The target was an archaeal ArnR1-like winged helix-turn-helix domain-containing protein.

Target sequence: MTRDRRSKLDLYADILEAIKEKSRKTHIVYKANLNFKRCEDYLQELKDNGLIKVKAHSPLQWDVTEKGKEFLEKYDQLRDLLPR

Starting antibody Fv, numbered sequentially along each chain: VH: QVQLQESGPGLVKPSQTLSLSCTVSGGSVISLDHSWSWIRQYPGKGLEWIGYIMVFDLTFYNPSLKSRITISQHTSENQFSLKLNSVTVADTAVYYCARKEEFDDDPSPADIWGQGTMVTVSS VL: QSVLTQPPSASGSPGQSVTISCTGTSSDIDLLKYVSWYQHHPGKAPKLIISEVSNRQSGVPDRFSGSKSGNTASLTVSGLQAEDEAEYYCSSDDGSTHYVFGGGTKLTVL

Modelled complex:
Amino acid sequence: MTRDRRSKLDLYADILEAIKEKSRKTHIVYKANLNFKRCEDYLQELKDNGLIKVKAHSPLQWDVTEKGKEFLEKYDQLRDLLPR
Amino acid sequence: QVQLQESGPGLVKPSQTLSLSCTVSGGSVISLDHSWSWIRQYPGKGLEWIGYIMVFDLTFYNPSLKSRITISQHTSENQFSLKLNSVTVADTAVYYCARKEEFDDDPSPADIWGQGTMVTVSS
Amino acid sequence: QSVLTQPPSASGSPGQSVTISCTGTSSDIDLLKYVSWYQHHPGKAPKLIISEVSNRQSGVPDRFSGSKSGNTASLTVSGLQAEDEAEYYCSSDDGSTHYVFGGGTKLTVL
Repeated sequence: MTRDRRSKLDLYADILEAIKEKSRKTHIVYKANLNFKRCEDYLQELKDNGLIKVKAHSPLQWDVTEKGKEFLEKYDQLRDLLPR
Repeated sequence: QVQLQESGPGLVKPSQTLSLSCTVSGGSVISLDHSWSWIRQYPGKGLEWIGYIMVFDLTFYNPSLKSRITISQHTSENQFSLKLNSVTVADTAVYYCARKEEFDDDPSPADIWGQGTMVTVSS
Repeated sequence: QSVLTQPPSASGSPGQSVTISCTGTSSDIDLLKYVSWYQHHPGKAPKLIISEVSNRQSGVPDRFSGSKSGNTASLTVSGLQAEDEAEYYCSSDDGSTHYVFGGGTKLTVL
């Protein structure tokens, strides 16, 4: 099986948890173990799907939306049923 | 052996909504590691990516088509679907569904495709 | 227009080798890092044959190989057989979340 790599869904969950802790880009990259070049793409994808919203500019900061919190609940349920 | 099969009408009138389904067999449409794509091929021309969907209704659309596209999962039927609004003759193409592995750091190719279904937009 | 450029056609006789090119539009873009090749026989599902430039997929014969040099990825089909007659597409990520496809190459086995 290909379980040695994190799925994109796992990556999104890690990003959302990192944002809840501290919403600065360098913290998010570190805590979610992201490719730095791809970080902006991931954040844009989450924003486009309504999972995060911009909290502040200068510096850019994000909040997890209610839809994002719902995503995390559904993700946790699915991981309980389909563990890695 | 995961297999994909497109289904839907082969003929659609201009201004109507094109609706297609893709049935997944030999695996589940609910997958943490995969996304489910729609791709089309114009007559005598190359391929164009339309968009894809992951679990929990996460969607990713080609910006040029975004205003007209809806991609949905239908978990109980083990299917995903495409709706393309306000079609014209320019939307005539072979439509494919495809599966893609989704890992965090590397883009991955579509590893499984359906056979395609021809859709003609004509009066 | 495609970001990845392929010749529209290629041909060879049984037993020969043919190389199909896939050229990116800019050397500053890492498009070719993740080039994949698809084989498409008309009326059938496209089949992924090579990923990440040179990684042959399970069940694909050794006579299919992929490589990259500079801004060009190449698919080489050696020992041509009649069943290799098909359309071949390269693809890659354009540095965002979208697939980019080459225009396709029709390979004819003479």

Nothing here was measured; structures and binding effects alike are computational predictions.

The first step changed heavy valine 55 to isoleucine, and all told, the variant was predicted to bind about as before. Either side chain rested on target Leu9. A salt bridge appeared between light Asp30 and target Lys37 without evident benefit, so the starting design remained the template.

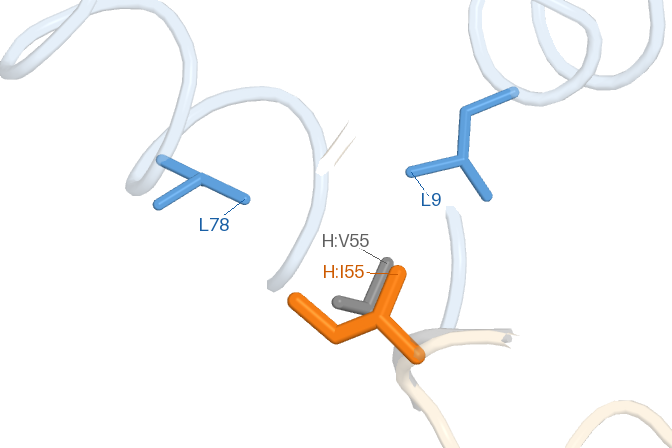
Heavy valine 55 (gray) to isoleucine (orange), with target Leu9 and Leu78 (blue). The close-ups each come from a single predicted structure, whose polar contacts are dashed; a bond that most other predictions lack is treated as absent in the text.

What heavy phenylalanine 56 to tyrosine produced was far weaker predicted binding. The phenylalanine had nestled among target Leu9, Phe71, Lys74, Tyr75 and Leu78, whereas tyrosine kept only Phe71 and Lys74. This largely greasy surface probably accommodated a hydroxyl poorly.

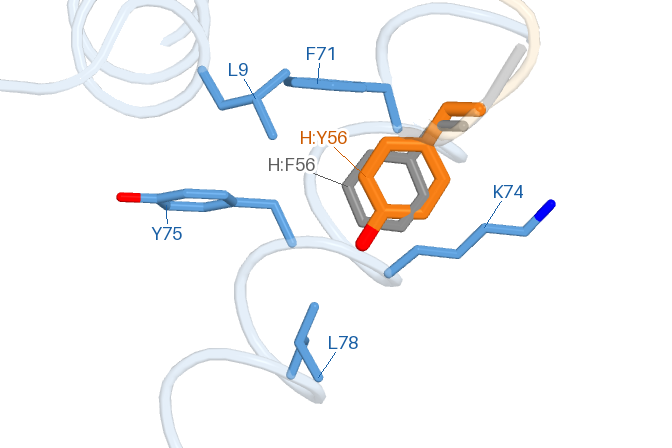
Heavy phenylalanine 56 to tyrosine, with target Leu9, Phe71, Lys74, Tyr75 and Leu78.

The likely effect of heavy phenylalanine 56 to tyrosine together with heavy aspartate 104 to serine was weaker computed binding. Tyrosine again missed target Tyr75. Serine gave up the salt bridge to target Arg6 but hydrogen-bonded to its backbone. The setback was smaller than with tyrosine alone, suggesting that the aspartate was dispensable.

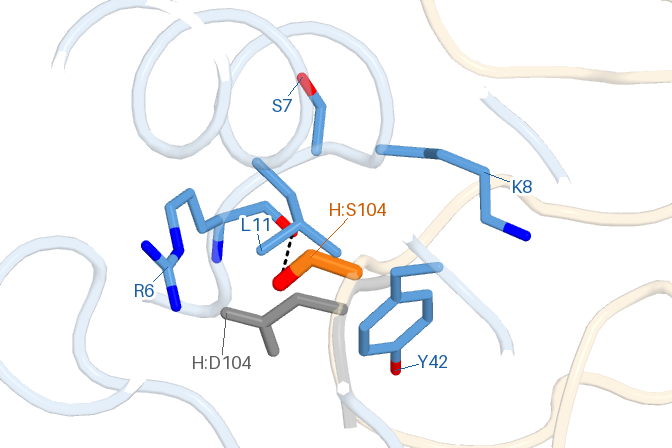
Heavy aspartate 104 to serine, with target Arg6, Leu11 and Tyr42.

A variant taking both heavy tyrosine 52 and heavy phenylalanine 56 to serine was expected to bind less avidly than the template. Heavy Ser52 lost the hydrogen bond to target Lys8, and heavy Ser56 reached only target Phe71. Removing either ring could have explained the loss.

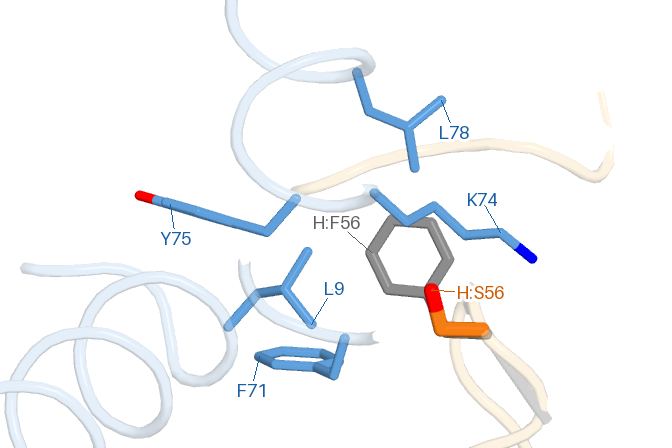
Heavy phenylalanine 56 to serine, with target Leu9, Phe71 and Leu78.

Next came heavy leucine 58 to tryptophan: predicted binding deteriorated sharply. Leucine had fitted against target Tyr12, Asn49, Leu51 and Phe71. The indole may have been too bulky there, but the variant could not be placed reliably enough to tell.

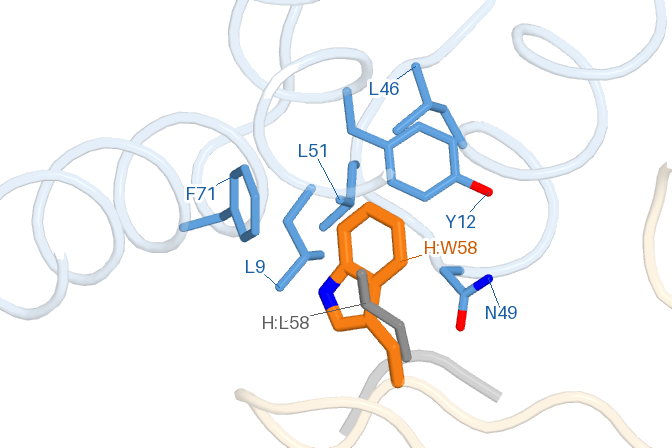
Heavy leucine 58 to tryptophan, with target Tyr12, Asn49, Leu51 and Phe71.

All told, the heavy aspartate 104 to isoleucine variant was predicted to bind more strongly. It sacrificed the salt bridge to target Arg6 but kept the backbone pairing, extended its packing to target Lys8, and switched a backbone hydrogen bond from target Tyr42 to Arg38. Nearby, heavy Glu101 gained a salt bridge to target Arg5. Packing against the aliphatic stems of basic residues apparently helped repay the lost charge. This became the template.

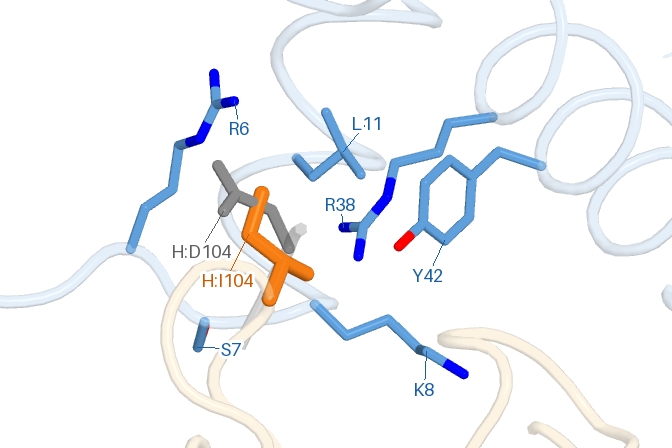
Heavy aspartate 104 to isoleucine, with target Arg6, Lys8, Leu11 and Arg38.

Heavy glutamate 102 to leucine with light serine 96 to asparagine produced weaker modelled binding. Heavy Leu102 preserved the backbone pairing with target Lys8, and light residue 96 remained peripheral. However, the backbones of light Gly95 and Thr97 lost hydrogen bonds to target Tyr42 and Glu45, respectively, so the cost may have been indirect.

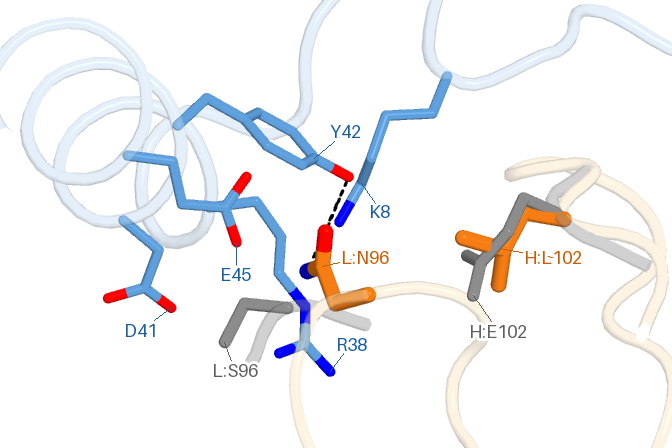
Light serine 96 to asparagine and heavy glutamate 102 to leucine, with target Lys8, Tyr42 and Glu45.

The expected effect of heavy leucine 58 to isoleucine with heavy isoleucine 104 to glutamate was stronger binding. Heavy Ile58 held on to target Tyr12, Asn49 and Phe71, though not Leu51 in this model. Heavy Glu104 restored the salt bridge to target Arg6 while still lying against Arg6 and Leu11, perhaps because its length allowed both charge pairing and good packing. Neither substitution could be credited alone, and both entered the template.

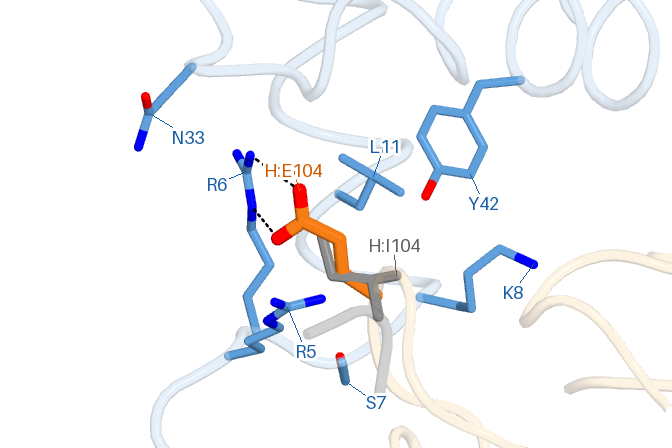
Heavy isoleucine 104 to glutamate, with target Arg6, Lys8 and Leu11.

The variant combining heavy valine 55 to leucine and heavy phenylalanine 103 to tyrosine was predicted to bind more avidly than the template. Heavy Leu55 stayed on target Leu9, while heavy Tyr103 added target Arg5 to the existing contact with Ser7. A ring with a polar tip plausibly suited that polar loop, although the leucine may also have contributed. Both were carried forward.

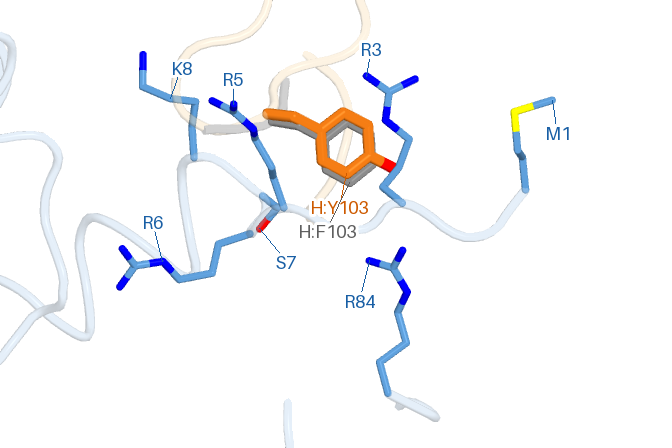
Heavy phenylalanine 103 to tyrosine, with target Arg5 and Ser7.

Then came heavy isoleucine 58 to glycine: computed binding fell far below the template's. Isoleucine had been seated against target Tyr12, Asn49, Leu51 and Phe71, whereas glycine merely grazed Asn49. Deleting the side chain presumably left a cavity and may have loosened the loop.

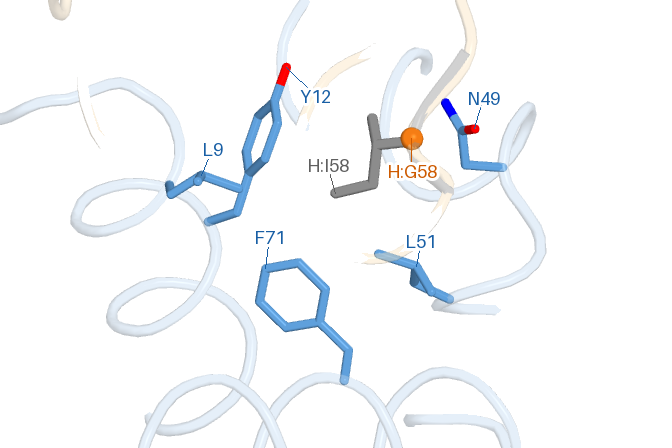
Heavy isoleucine 58 to glycine, with target Tyr12, Asn49, Leu51 and Phe71.

Overall, the variant with heavy leucine 32 to histidine and heavy phenylalanine 60 to leucine was predicted to bind more weakly. Histidine kept target Leu9 and found a hydrogen bond to Asp10, but abandoned Tyr75, Leu78, Arg79 and Leu82. Heavy Leu60 still met target Glu45. The lost hydrophobic packing seemed the likelier cause, though the substitutions were not separated.

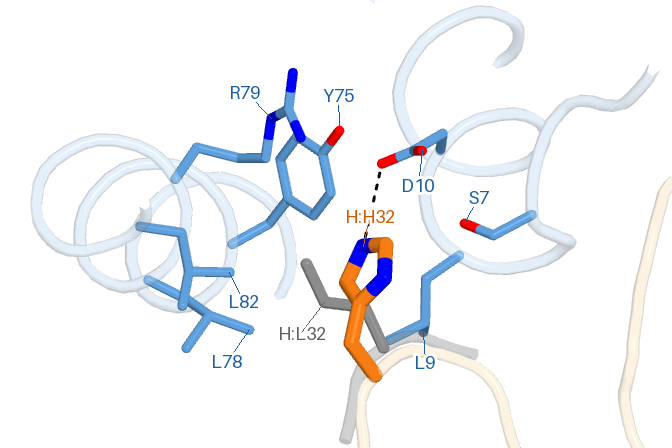
Heavy leucine 32 to histidine, with target Leu9, Asp10, Leu78 and Leu82.

What heavy tyrosine 103 to phenylalanine and heavy glutamate 104 to aspartate produced together was weaker predicted binding. Both positions kept their partners, and heavy Asp104 added a backbone hydrogen bond to target Tyr42. But heavy Asp105 lost its own backbone bond to that tyrosine and its salt bridge to target Arg38, and heavy Glu102 stopped packing against target Lys8. The template's pair may therefore have positioned the surrounding loop better.

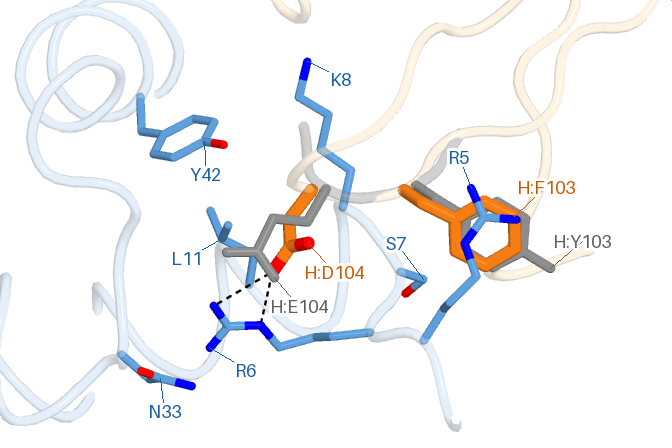
Heavy tyrosine 103 to phenylalanine and glutamate 104 to aspartate, with target Arg5, Arg6 and Tyr42.

The computed effect of heavy leucine 32 to isoleucine was that binding grew neither stronger nor weaker. Isoleucine lost target Tyr75 but still covered Leu9, Leu78, Arg79 and Leu82, which apparently sufficed. The template kept its leucine.

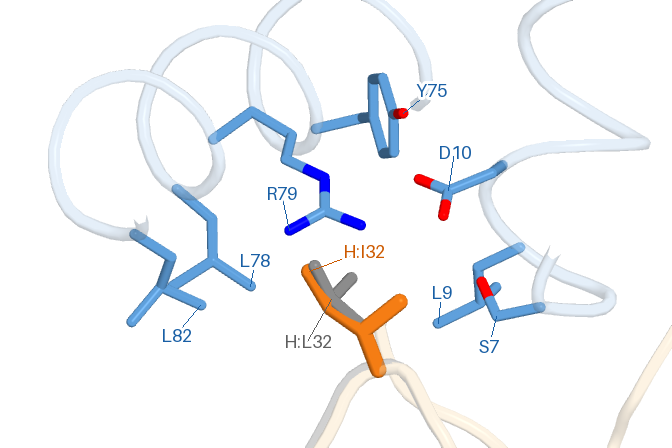
Heavy leucine 32 to isoleucine, with target Leu9, Tyr75, Leu78 and Leu82.

The heavy aspartate 33 to glutamate variant was expected to bind about as well as the template. Either acid only brushed target Ser7, so the extra length seemed to offer nothing, and it was not adopted.

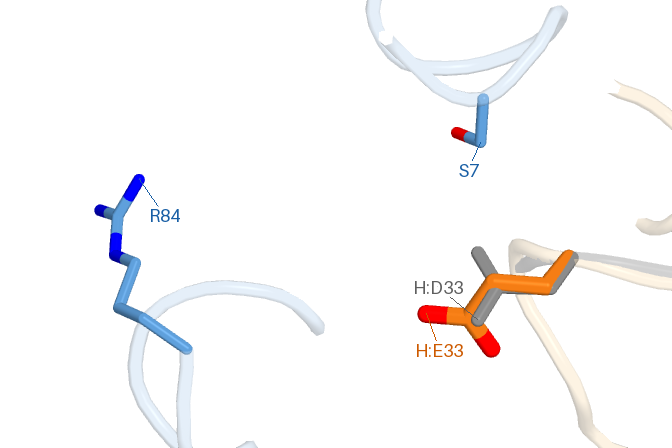
Heavy aspartate 33 to glutamate, with target Ser7 and Arg84.

The following step took heavy phenylalanine 60 to threonine: predicted binding deteriorated. The ring had lain against target Glu45, while threonine found no lasting partner. Heavy Ile30 also slipped off target Leu78, and heavy Glu102 lost its packing against target Lys8, hinting that the ring helped seat the wider interface.

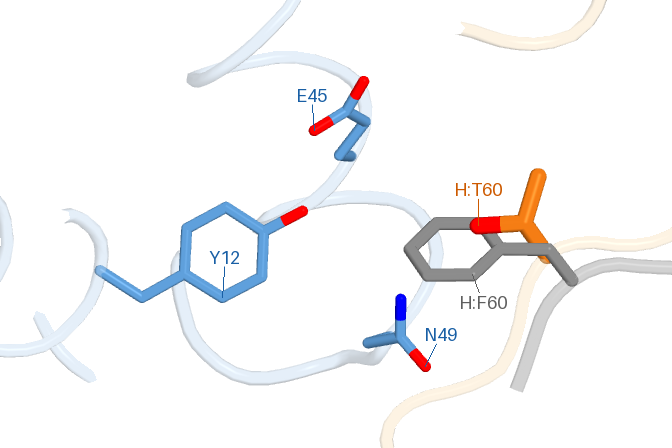
Heavy phenylalanine 60 to threonine, with target Tyr12, Glu45 and Asn49.

All told, the variant with heavy aspartate 33 to threonine and heavy glutamate 104 to tyrosine was modelled as binding more weakly. Heavy residue 33 stayed marginal. Heavy Tyr104 reached target Leu34 and Tyr42 and hydrogen-bonded to the backbones of Asn33 and Asn35, but the Arg6 salt bridge vanished, and heavy Leu32 and Leu55 came off target Leu9. Since uncharged isoleucine had done well here, bulk was a better suspect than lost charge alone.

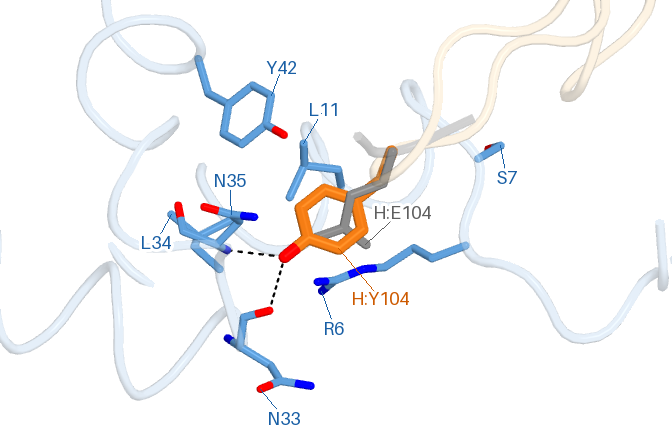
Heavy glutamate 104 to tyrosine, with target Arg6, Asn33, Leu34, Asn35 and Tyr42.

Heavy serine 31 to threonine with light aspartate 94 to asparagine produced essentially unaltered predicted binding. Before and after, the heavy residue only skimmed target Leu9, and the light residue had no stable contact. Heavy Leu55 lost its hold on target Leu9 without apparent net cost. The template stayed as it was.

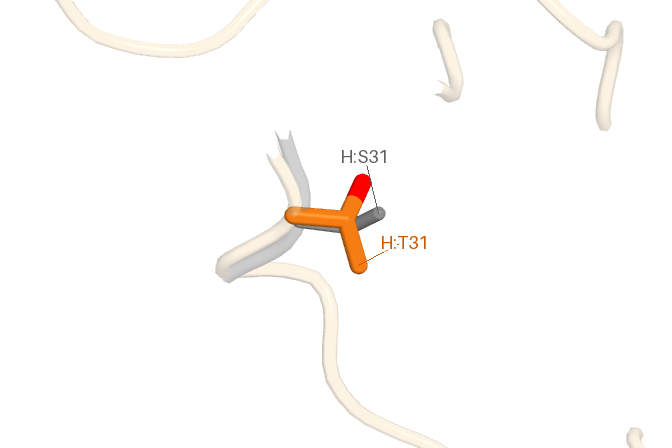
Heavy serine 31 to threonine, with no target residue near enough to draw.

The light serine 96 to asparagine variant was expected to bind about as avidly as the template, and was not kept. Serine had scarcely reached target Arg38, and asparagine made no persistent contact. This pointed to heavy glutamate 102 to leucine as the costly half of the earlier pair, although the template had since changed.

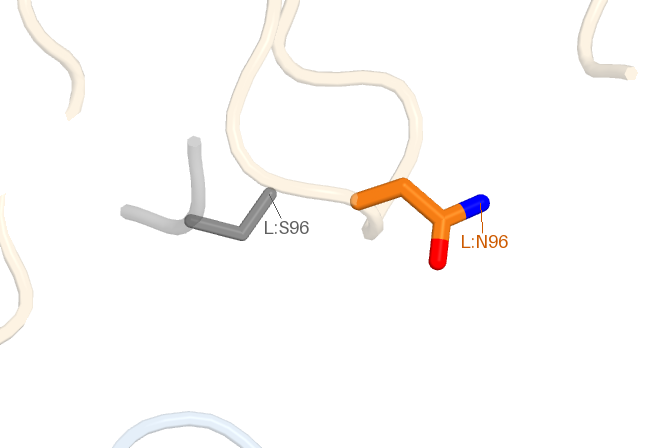
Light serine 96 to asparagine, with the old binder overlaid on the new pose and no target residue near enough to draw.

The best design carried four heavy-chain substitutions: valine 55 to leucine, leucine 58 to isoleucine, phenylalanine 103 to tyrosine and aspartate 104 to glutamate. It was predicted to bind far better than the start, with a confidently modelled interface.

Final sequence: VH: QVQLQESGPGLVKPSQTLSLSCTVSGGSVISLDHSWSWIRQYPGKGLEWIGYIMLFDITFYNPSLKSRITISQHTSENQFSLKLNSVTVADTAVYYCARKEEYEDDPSPADIWGQGTMVTVSS VL: QSVLTQPPSASGSPGQSVTISCTGTSSDIDLLKYVSWYQHHPGKAPKLIISEVSNRQSGVPDRFSGSKSGNTASLTVSGLQAEDEAEYYCSSDDGSTHYVFGGGTKLTVL

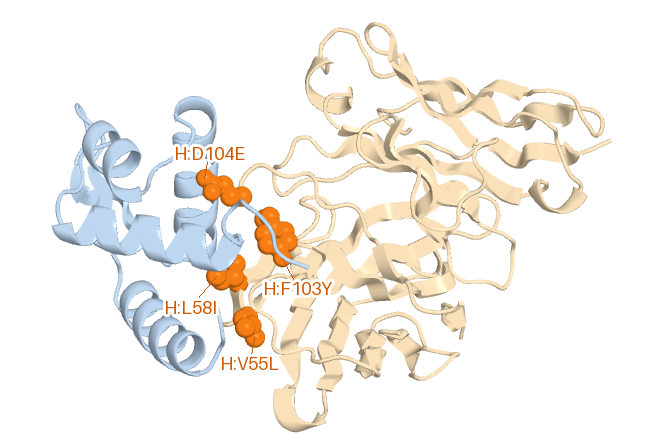
The final complex, with the target pale blue, the binder pale orange and the substituted side chains as orange spheres.

Against the target's helices, the predictions favored well-fitted hydrophobic side chains: leucine or isoleucine at heavy 32 for target Leu9, Leu78 and Leu82, phenylalanine at heavy 56 for target Phe71 and Tyr75, isoleucine or leucine at heavy 58 for target Tyr12, and phenylalanine at heavy 60 over target Glu45. Heavy 55 accepted valine, isoleucine or leucine.

Along the target's basic N-terminal stretch, they favored backbone pairing through heavy 102 and 104, with heavy Glu102, Tyr103 and Glu104 the best combination tried and heavy Asp105 reaching target Arg38. Heavy 104 seemed to reward moderate size and good packing, with or without charge. The changes to avoid were a hydroxyl at heavy 56, tryptophan or glycine at heavy 58 and threonine at heavy 60, and, less certainly, histidine at heavy 32, leucine at heavy 102 and a large ring at heavy 104. Conservative substitutions at the rim made little predicted difference.